# Nanobody mutations against NAD(P)H-hydrate epimerase

The target is NAD(P)H-hydrate epimerase from *Anaerococcus prevotii*.

Target sequence: MLVVDSKTMKKIDQYAIDVLKVPSICLVERAALAVIKNINLEKRTSFAIVVGVGNNGADGLAIARNLLAMGKYVEIYIVGDLTKQSQDFKLNLDSCKRLTDKIFEPKSIEDLAIMERNLEEVSTIIDAIFGTGLNRTVGGMQSYMISLINRTMKYTISVDIPSGLDGDSGRNWGEVVDSDLIISMQIMKRGVYEKSHFKDKCIVEDIGIPQKAIRAIL

Starting nanobody, numbered sequentially along the chain: QVQLVESGGGLVQPGGSLRLSCAASGFSFSDSDYKAMGWFRQAPGQGLEAVAAILLRRGRTYYADSVKGRFTISRDNSKNTLYLQMNSLRAEDTAVYYCAASRLLIIFFPEAVNYWGQGTLVTVSS

All structures and binding effects described here come from computed models of the complex, not from measurements.

## Round 1: F109V

F109V, in CDR3, is predicted to leave binding about the same. The binder's Phe109 rests against target Ser143, Tyr144 and Ser147, whereas valine keeps Tyr144 and reaches the target's Ile109. Binder Ala50 and Ala53 also gain contact with target Trp173, while two other CDR3 contacts disappear, so gains and losses may cancel. The starting design remains the template.

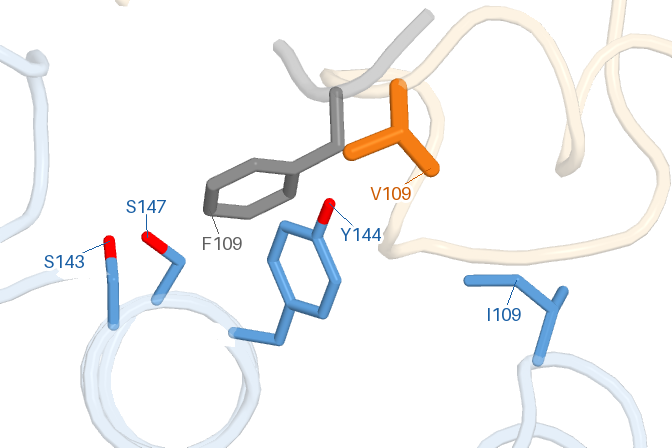
F109V beside target Ile109, Ser143, Tyr144 and Ser147, with the old side chain gray, the new one orange and target residues blue. Here and below, any dashes link polar atoms that lie close in one sampled model; the text counts only contacts that most of the models share.

## Round 2: F108M

Predicted binding hardly changes with F108M. Methionine lies against target Arg151 just as the CDR3 phenylalanine does, which suggests that this contact needs no aromatic ring. A hydrogen bond to Arg151 is lost from the backbone of binder Leu105, and another is gained from binder Arg58. The template keeps Phe108.

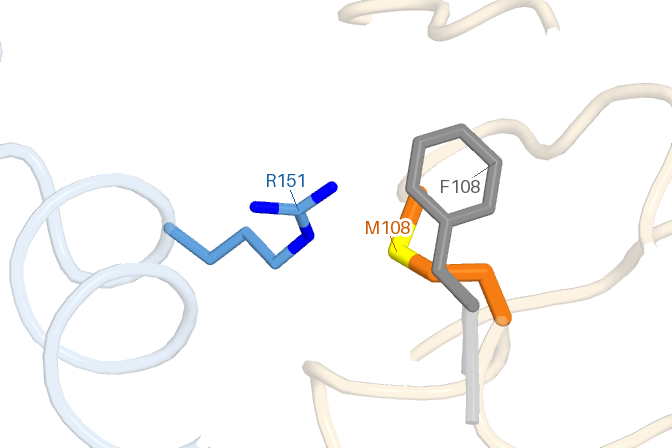
F108M next to target Arg151.

## Round 3: I106Y

I106Y is predicted to impair binding. In the template, Ile106 of CDR3 fits against target Ser147 and Leu148, on a helix. The tyrosine variant cannot be placed reliably, so its contacts are unknown. A long ring with a polar tip may be too much for a site that suits a compact aliphatic group. Ile106 stays.

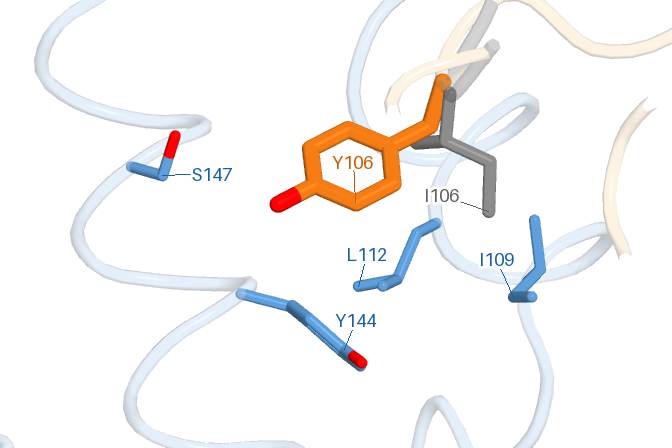
I106Y, with the old binder laid onto the new pose, near target Ile109, Leu112, Tyr144 and Ser147.

## Round 4: I106F

Phenylalanine at the same position, I106F, is also predicted to impair binding. Again, isoleucine's contacts with target Ser147 and Leu148 give way to an uncertain arrangement. Since phenylalanine lacks tyrosine's hydroxyl, the size or flat shape of the ring is the likelier shared problem. The mutation is dropped.

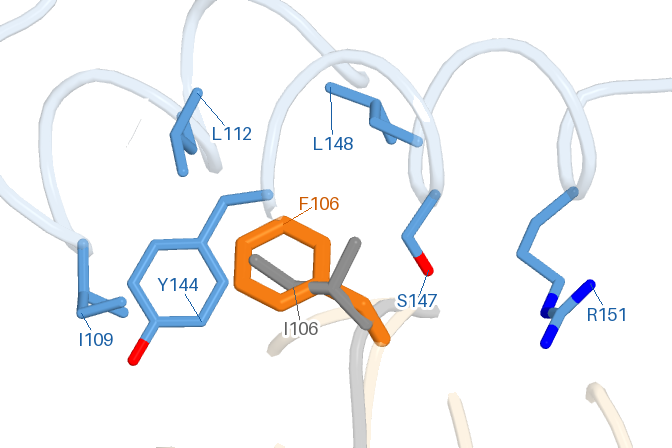
I106F among target Ile109, Leu112, Tyr144, Ser147, Leu148 and Arg151.

## Round 5: L105Q

The CDR3 mutation L105Q is predicted to impair binding. Binder Leu105 touches target Glu116, Arg151 and Thr152, and its backbone hydrogen-bonds to the first two. The glutamine variant yields no dependable model of the complex. A flexible amide may be a poor substitute for leucine's nonpolar surface, even between charged neighbours. The template is unchanged.

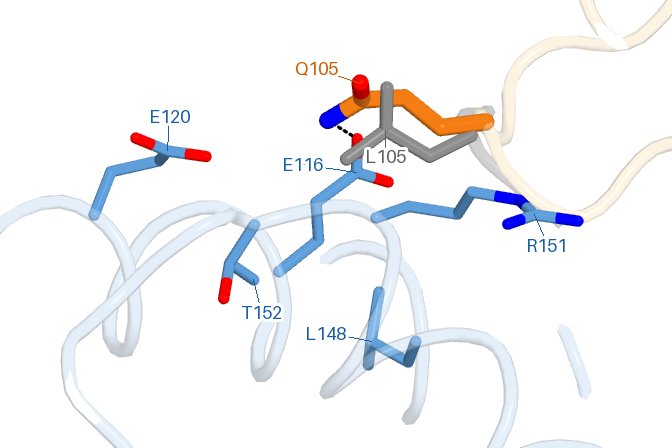
L105Q with target Glu116, Glu120, Leu148, Arg151 and Thr152.

## Round 6: L55V/E111I

Together, L55V and E111I have no clear effect on predicted binding. Leu55 of CDR2 only grazes target Arg151, and valine there has no lasting contact. In CDR3, Glu111 leans on target Ile109 and hydrogen-bonds to target Tyr144, while isoleucine merely brushes both. That hydrogen bond therefore seems dispensable. Neither mutation is kept.

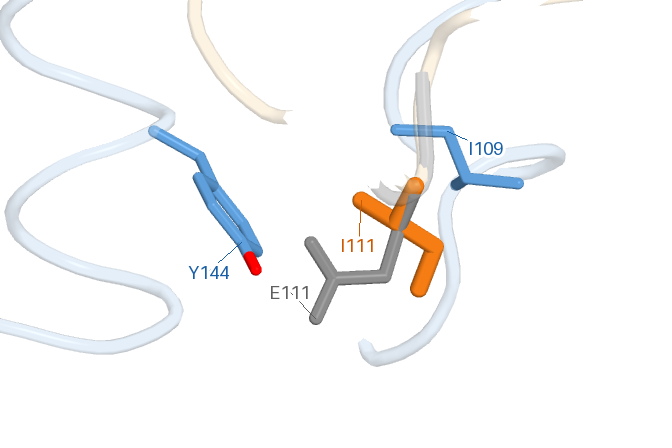
E111I beside target Ile109 and Tyr144.

## Round 7: R60W/I106Q

The pair R60W/I106Q is predicted to impair binding. In the template, Arg60 of CDR2 lies on target Met153 and forms a salt bridge with Asp178, while binder Ile106 meets target Ser147 and Leu148. How the double mutant sits is unclear. Losing the charge pair or making a nonpolar contact polar could each be costly, and this round cannot separate them. Both mutations are discarded.

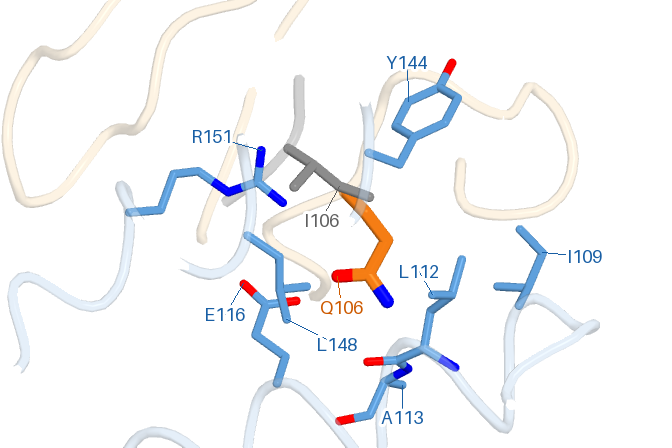
I106Q among target Ile109, Leu112, Ala113, Glu116, Tyr144, Leu148 and Arg151.

## Round 8: D33R

Reversing a CDR1 charge with D33R leaves predicted binding much as it is. Neither aspartate nor arginine holds a consistent contact with the target, which probably explains the indifference. Two CDR3 contacts, to target Arg151 and Ser147, lapse without evident cost. The template retains Asp33.

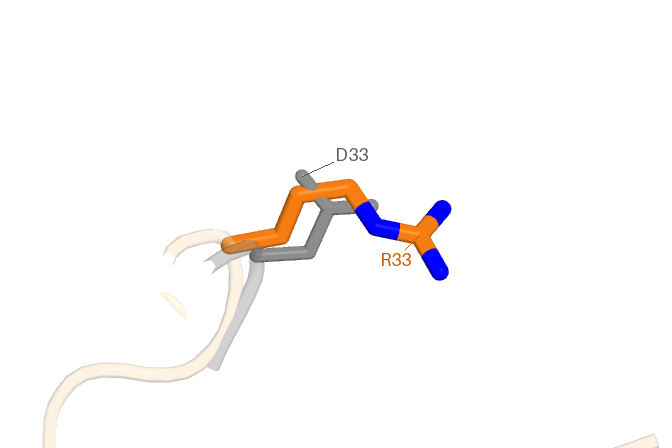
D33R, with no target residue close enough to draw.

## Round 9: K35R/R57K

K35R/R57K is predicted to improve binding. Lys35 of CDR1 forms a salt bridge with target Glu116 alone, whereas arginine, with its broad guanidinium group, bridges both Glu116 and Glu120, a helical turn apart. It also lies against target Arg117 despite their like charges. Position 57 in CDR2 has no stable contact before or after, and binder Leu105 loses its backbone hydrogen bond to target Arg151. The contacts point toward Arg35, but the paired change leaves the credit uncertain. Both mutations enter the template.

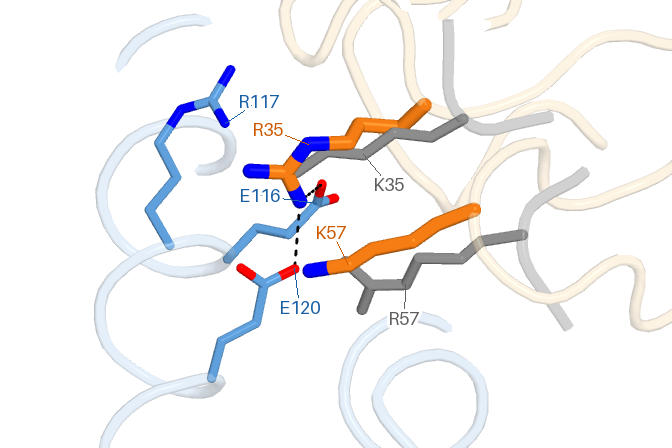
K35R/R57K with target Glu116, Arg117 and Glu120.

## Round 10: R58W

In CDR2, R58W is predicted to improve binding. Binder Arg58 reaches target Thr152 and Met153 in the starting design, but has no consistent partner in the current template. Tryptophan settles against Met153, a loop residue whose nonpolar, sulfur-containing side chain pairs well with hydrophobic groups. This contact plausibly accounts for the gain, and Trp58 is carried forward.

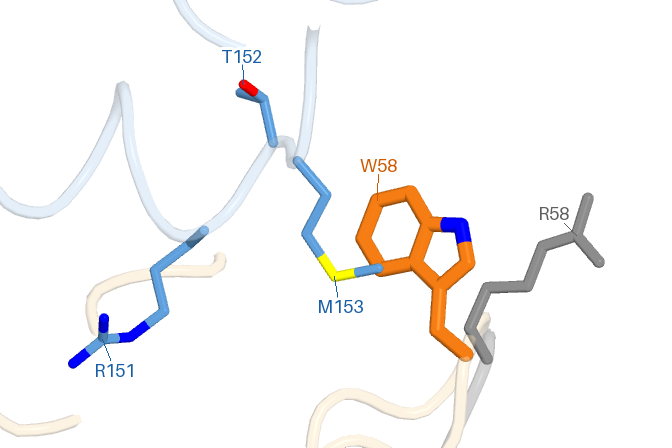
R58W near target Arg151, Thr152 and Met153.

## Round 11: L104Y

L104Y is predicted to impair binding severely. Leu104 of CDR3 sits on target Ala113 and Glu116. Tyrosine keeps Ala113 but trades Glu116 for target Ile109. Further along the loop, binder Phe109 loses target Ser143 and binder Phe108 gains target Arg151. The larger ring may fit poorly against the helix and displace CDR3, although these modest changes do not explain the size of the effect. Leu104 stays.

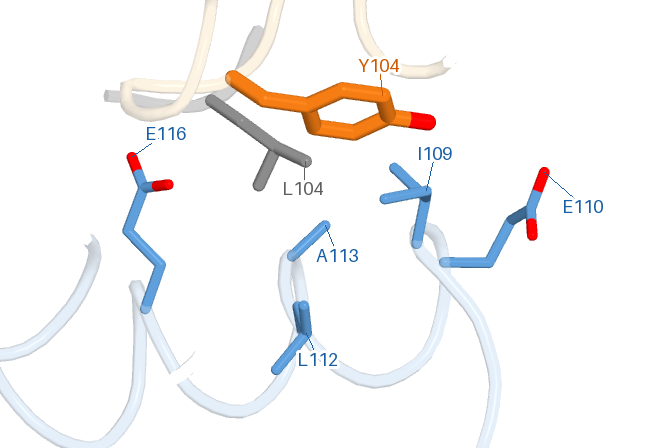
L104Y against target Ile109, Glu110, Leu112, Ala113 and Glu116.

## Round 12: E111V

Replacing a CDR3 glutamate through E111V is predicted to improve binding. In this template Glu111 touches only target Ile109. Valine contacts both Ile109 and Tyr144, and binder Leu104 additionally reaches target Leu112. A small nonpolar group probably suits this hydrophobic patch better than a carboxylate. Isoleucine brings no gain in round 6, alongside L55V on an earlier template, so exact fit or context seems to matter too. Val111 joins the template.

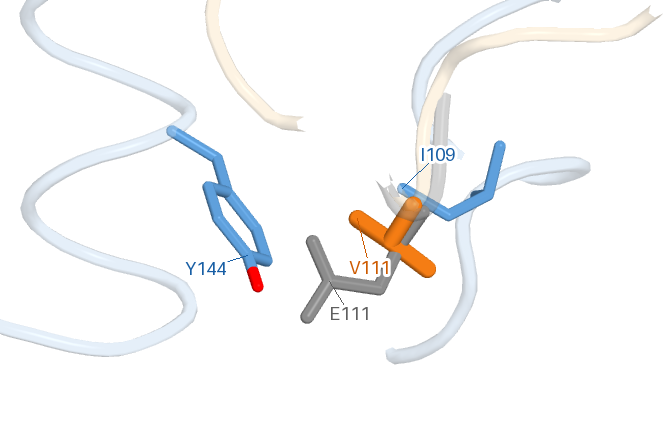
E111V beside target Ile109 and Tyr144.

## Round 13: L105T/F109H

With L105T/F109H, both in CDR3, predicted binding holds about level. Thr105 gives up target Thr152 but stays against Glu116 and Arg151, adding a hydrogen bond to each. His109 still covers target Ser143 and Tyr144, and now hydrogen-bonds to Ser147. Binder Lys57 and Trp58 also pick up target Glu120. The new polar contacts may offset the reduced nonpolar surface. Neither mutation is adopted.

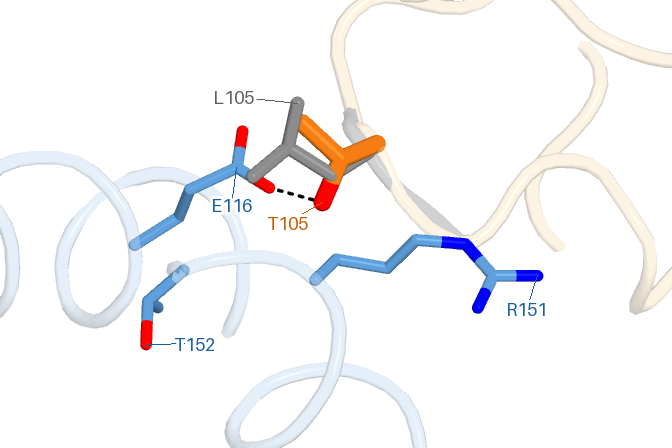
L105T with target Glu116, Arg151 and Thr152.

## Round 14: R35K/R60K

R35K/R60K is predicted to impair binding sharply. Binder Lys35 preserves the salt bridges to target Glu116 and Glu120 but leaves Arg117, and binder Lys60 touches target Met153 as arginine does. In CDR3, Leu104 loses target Leu112 and Glu116, and Ile106 loses target Tyr144. Positive charge alone thus appears insufficient. Arginine's reach or shape at one or both positions may help seat the binder, and the template keeps both arginines.

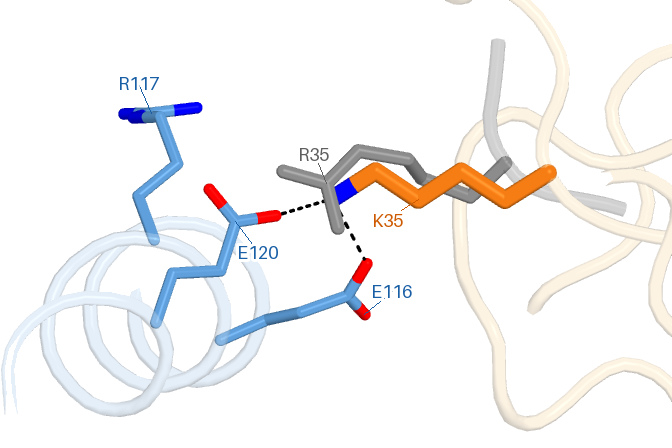
R35K near target Glu116, Arg117 and Glu120.

## Round 15: L105G

Removing a side chain with L105G is predicted to impair binding greatly. Glycine's backbone hydrogen-bonds to target Glu116 and Arg151, but all of leucine's packing against those residues and Thr152 is gone. Among other shifts, binder Trp58 moves from target Met153 to Glu120. Backbone bonds apparently cannot replace the side chain, and glycine may also loosen CDR3. Leu105 is retained.

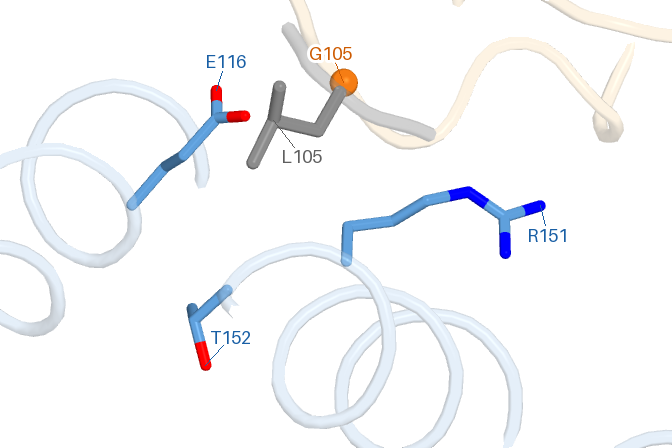
L105G beside target Glu116, Arg151 and Thr152.

## Round 16: W58V

W58V makes little difference to predicted binding. Valine touches target Met153 as tryptophan does, suggesting that nonpolar character matters more here than a large ring. Binder Arg35 loses target Arg117 and binder Leu104 loses target Leu112, so neither contact looks essential. The template keeps Trp58.

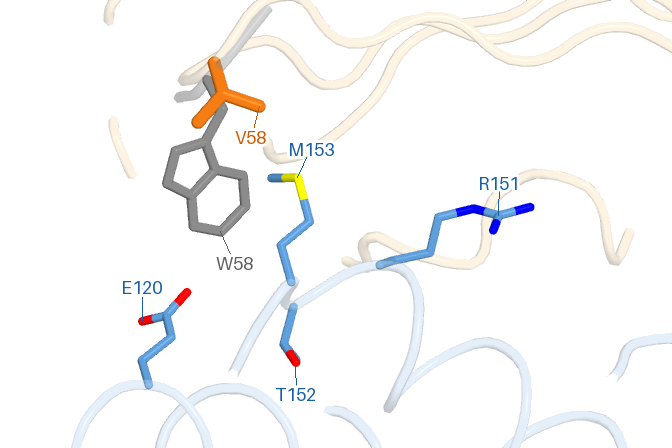
W58V with target Glu120, Arg151, Thr152 and Met153.

## Final design: K35R/R57K/R58W/E111V

The best design combines the mutations of rounds 9, 10 and 12. It is predicted to bind far better than the starting nanobody, and its interface is modelled with moderate confidence.

Final sequence: QVQLVESGGGLVQPGGSLRLSCAASGFSFSDSDYRAMGWFRQAPGQGLEAVAAILLKWGRTYYADSVKGRFTISRDNSKNTLYLQMNSLRAEDTAVYYCAASRLLIIFFPVAVNYWGQGTLVTVSS

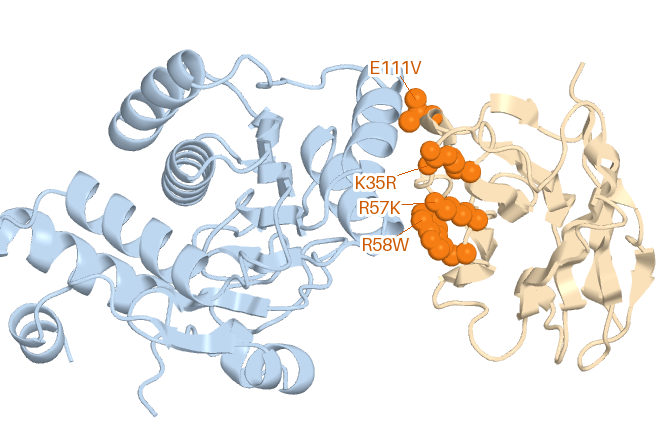
The whole final complex, with the target pale blue, the binder pale orange and the side chains changed by K35R/R57K/R58W/E111V as orange spheres.

## What the predictions favor

The predictions favor aliphatic CDR3 side chains laid against the target's helices. Binder Leu104 covers target Leu112, Ala113 and Glu116. Binder Leu105 meets target Glu116, Arg151 and Thr152, and binder Ile106 meets target Tyr144, Ser147 and Leu148. At binder position 111, valine is preferred to glutamate against target Ile109 and Tyr144. Binder positions 108 and 109 are more permissive, accepting methionine and valine respectively, and histidine at 109 is tolerated together with threonine at 105.

Outside CDR3, the favored binder has Arg35 facing target Glu116 and Glu120, with Arg60 and a nonpolar residue at 58, either tryptophan or valine, against target Met153. The case for the two arginines rests on paired mutations.

The changes to avoid in the binder are tyrosine at 104, aromatic rings at 106, glycine or glutamine at 105, the R60W/I106Q combination, and lysines in place of both Arg35 and Arg60.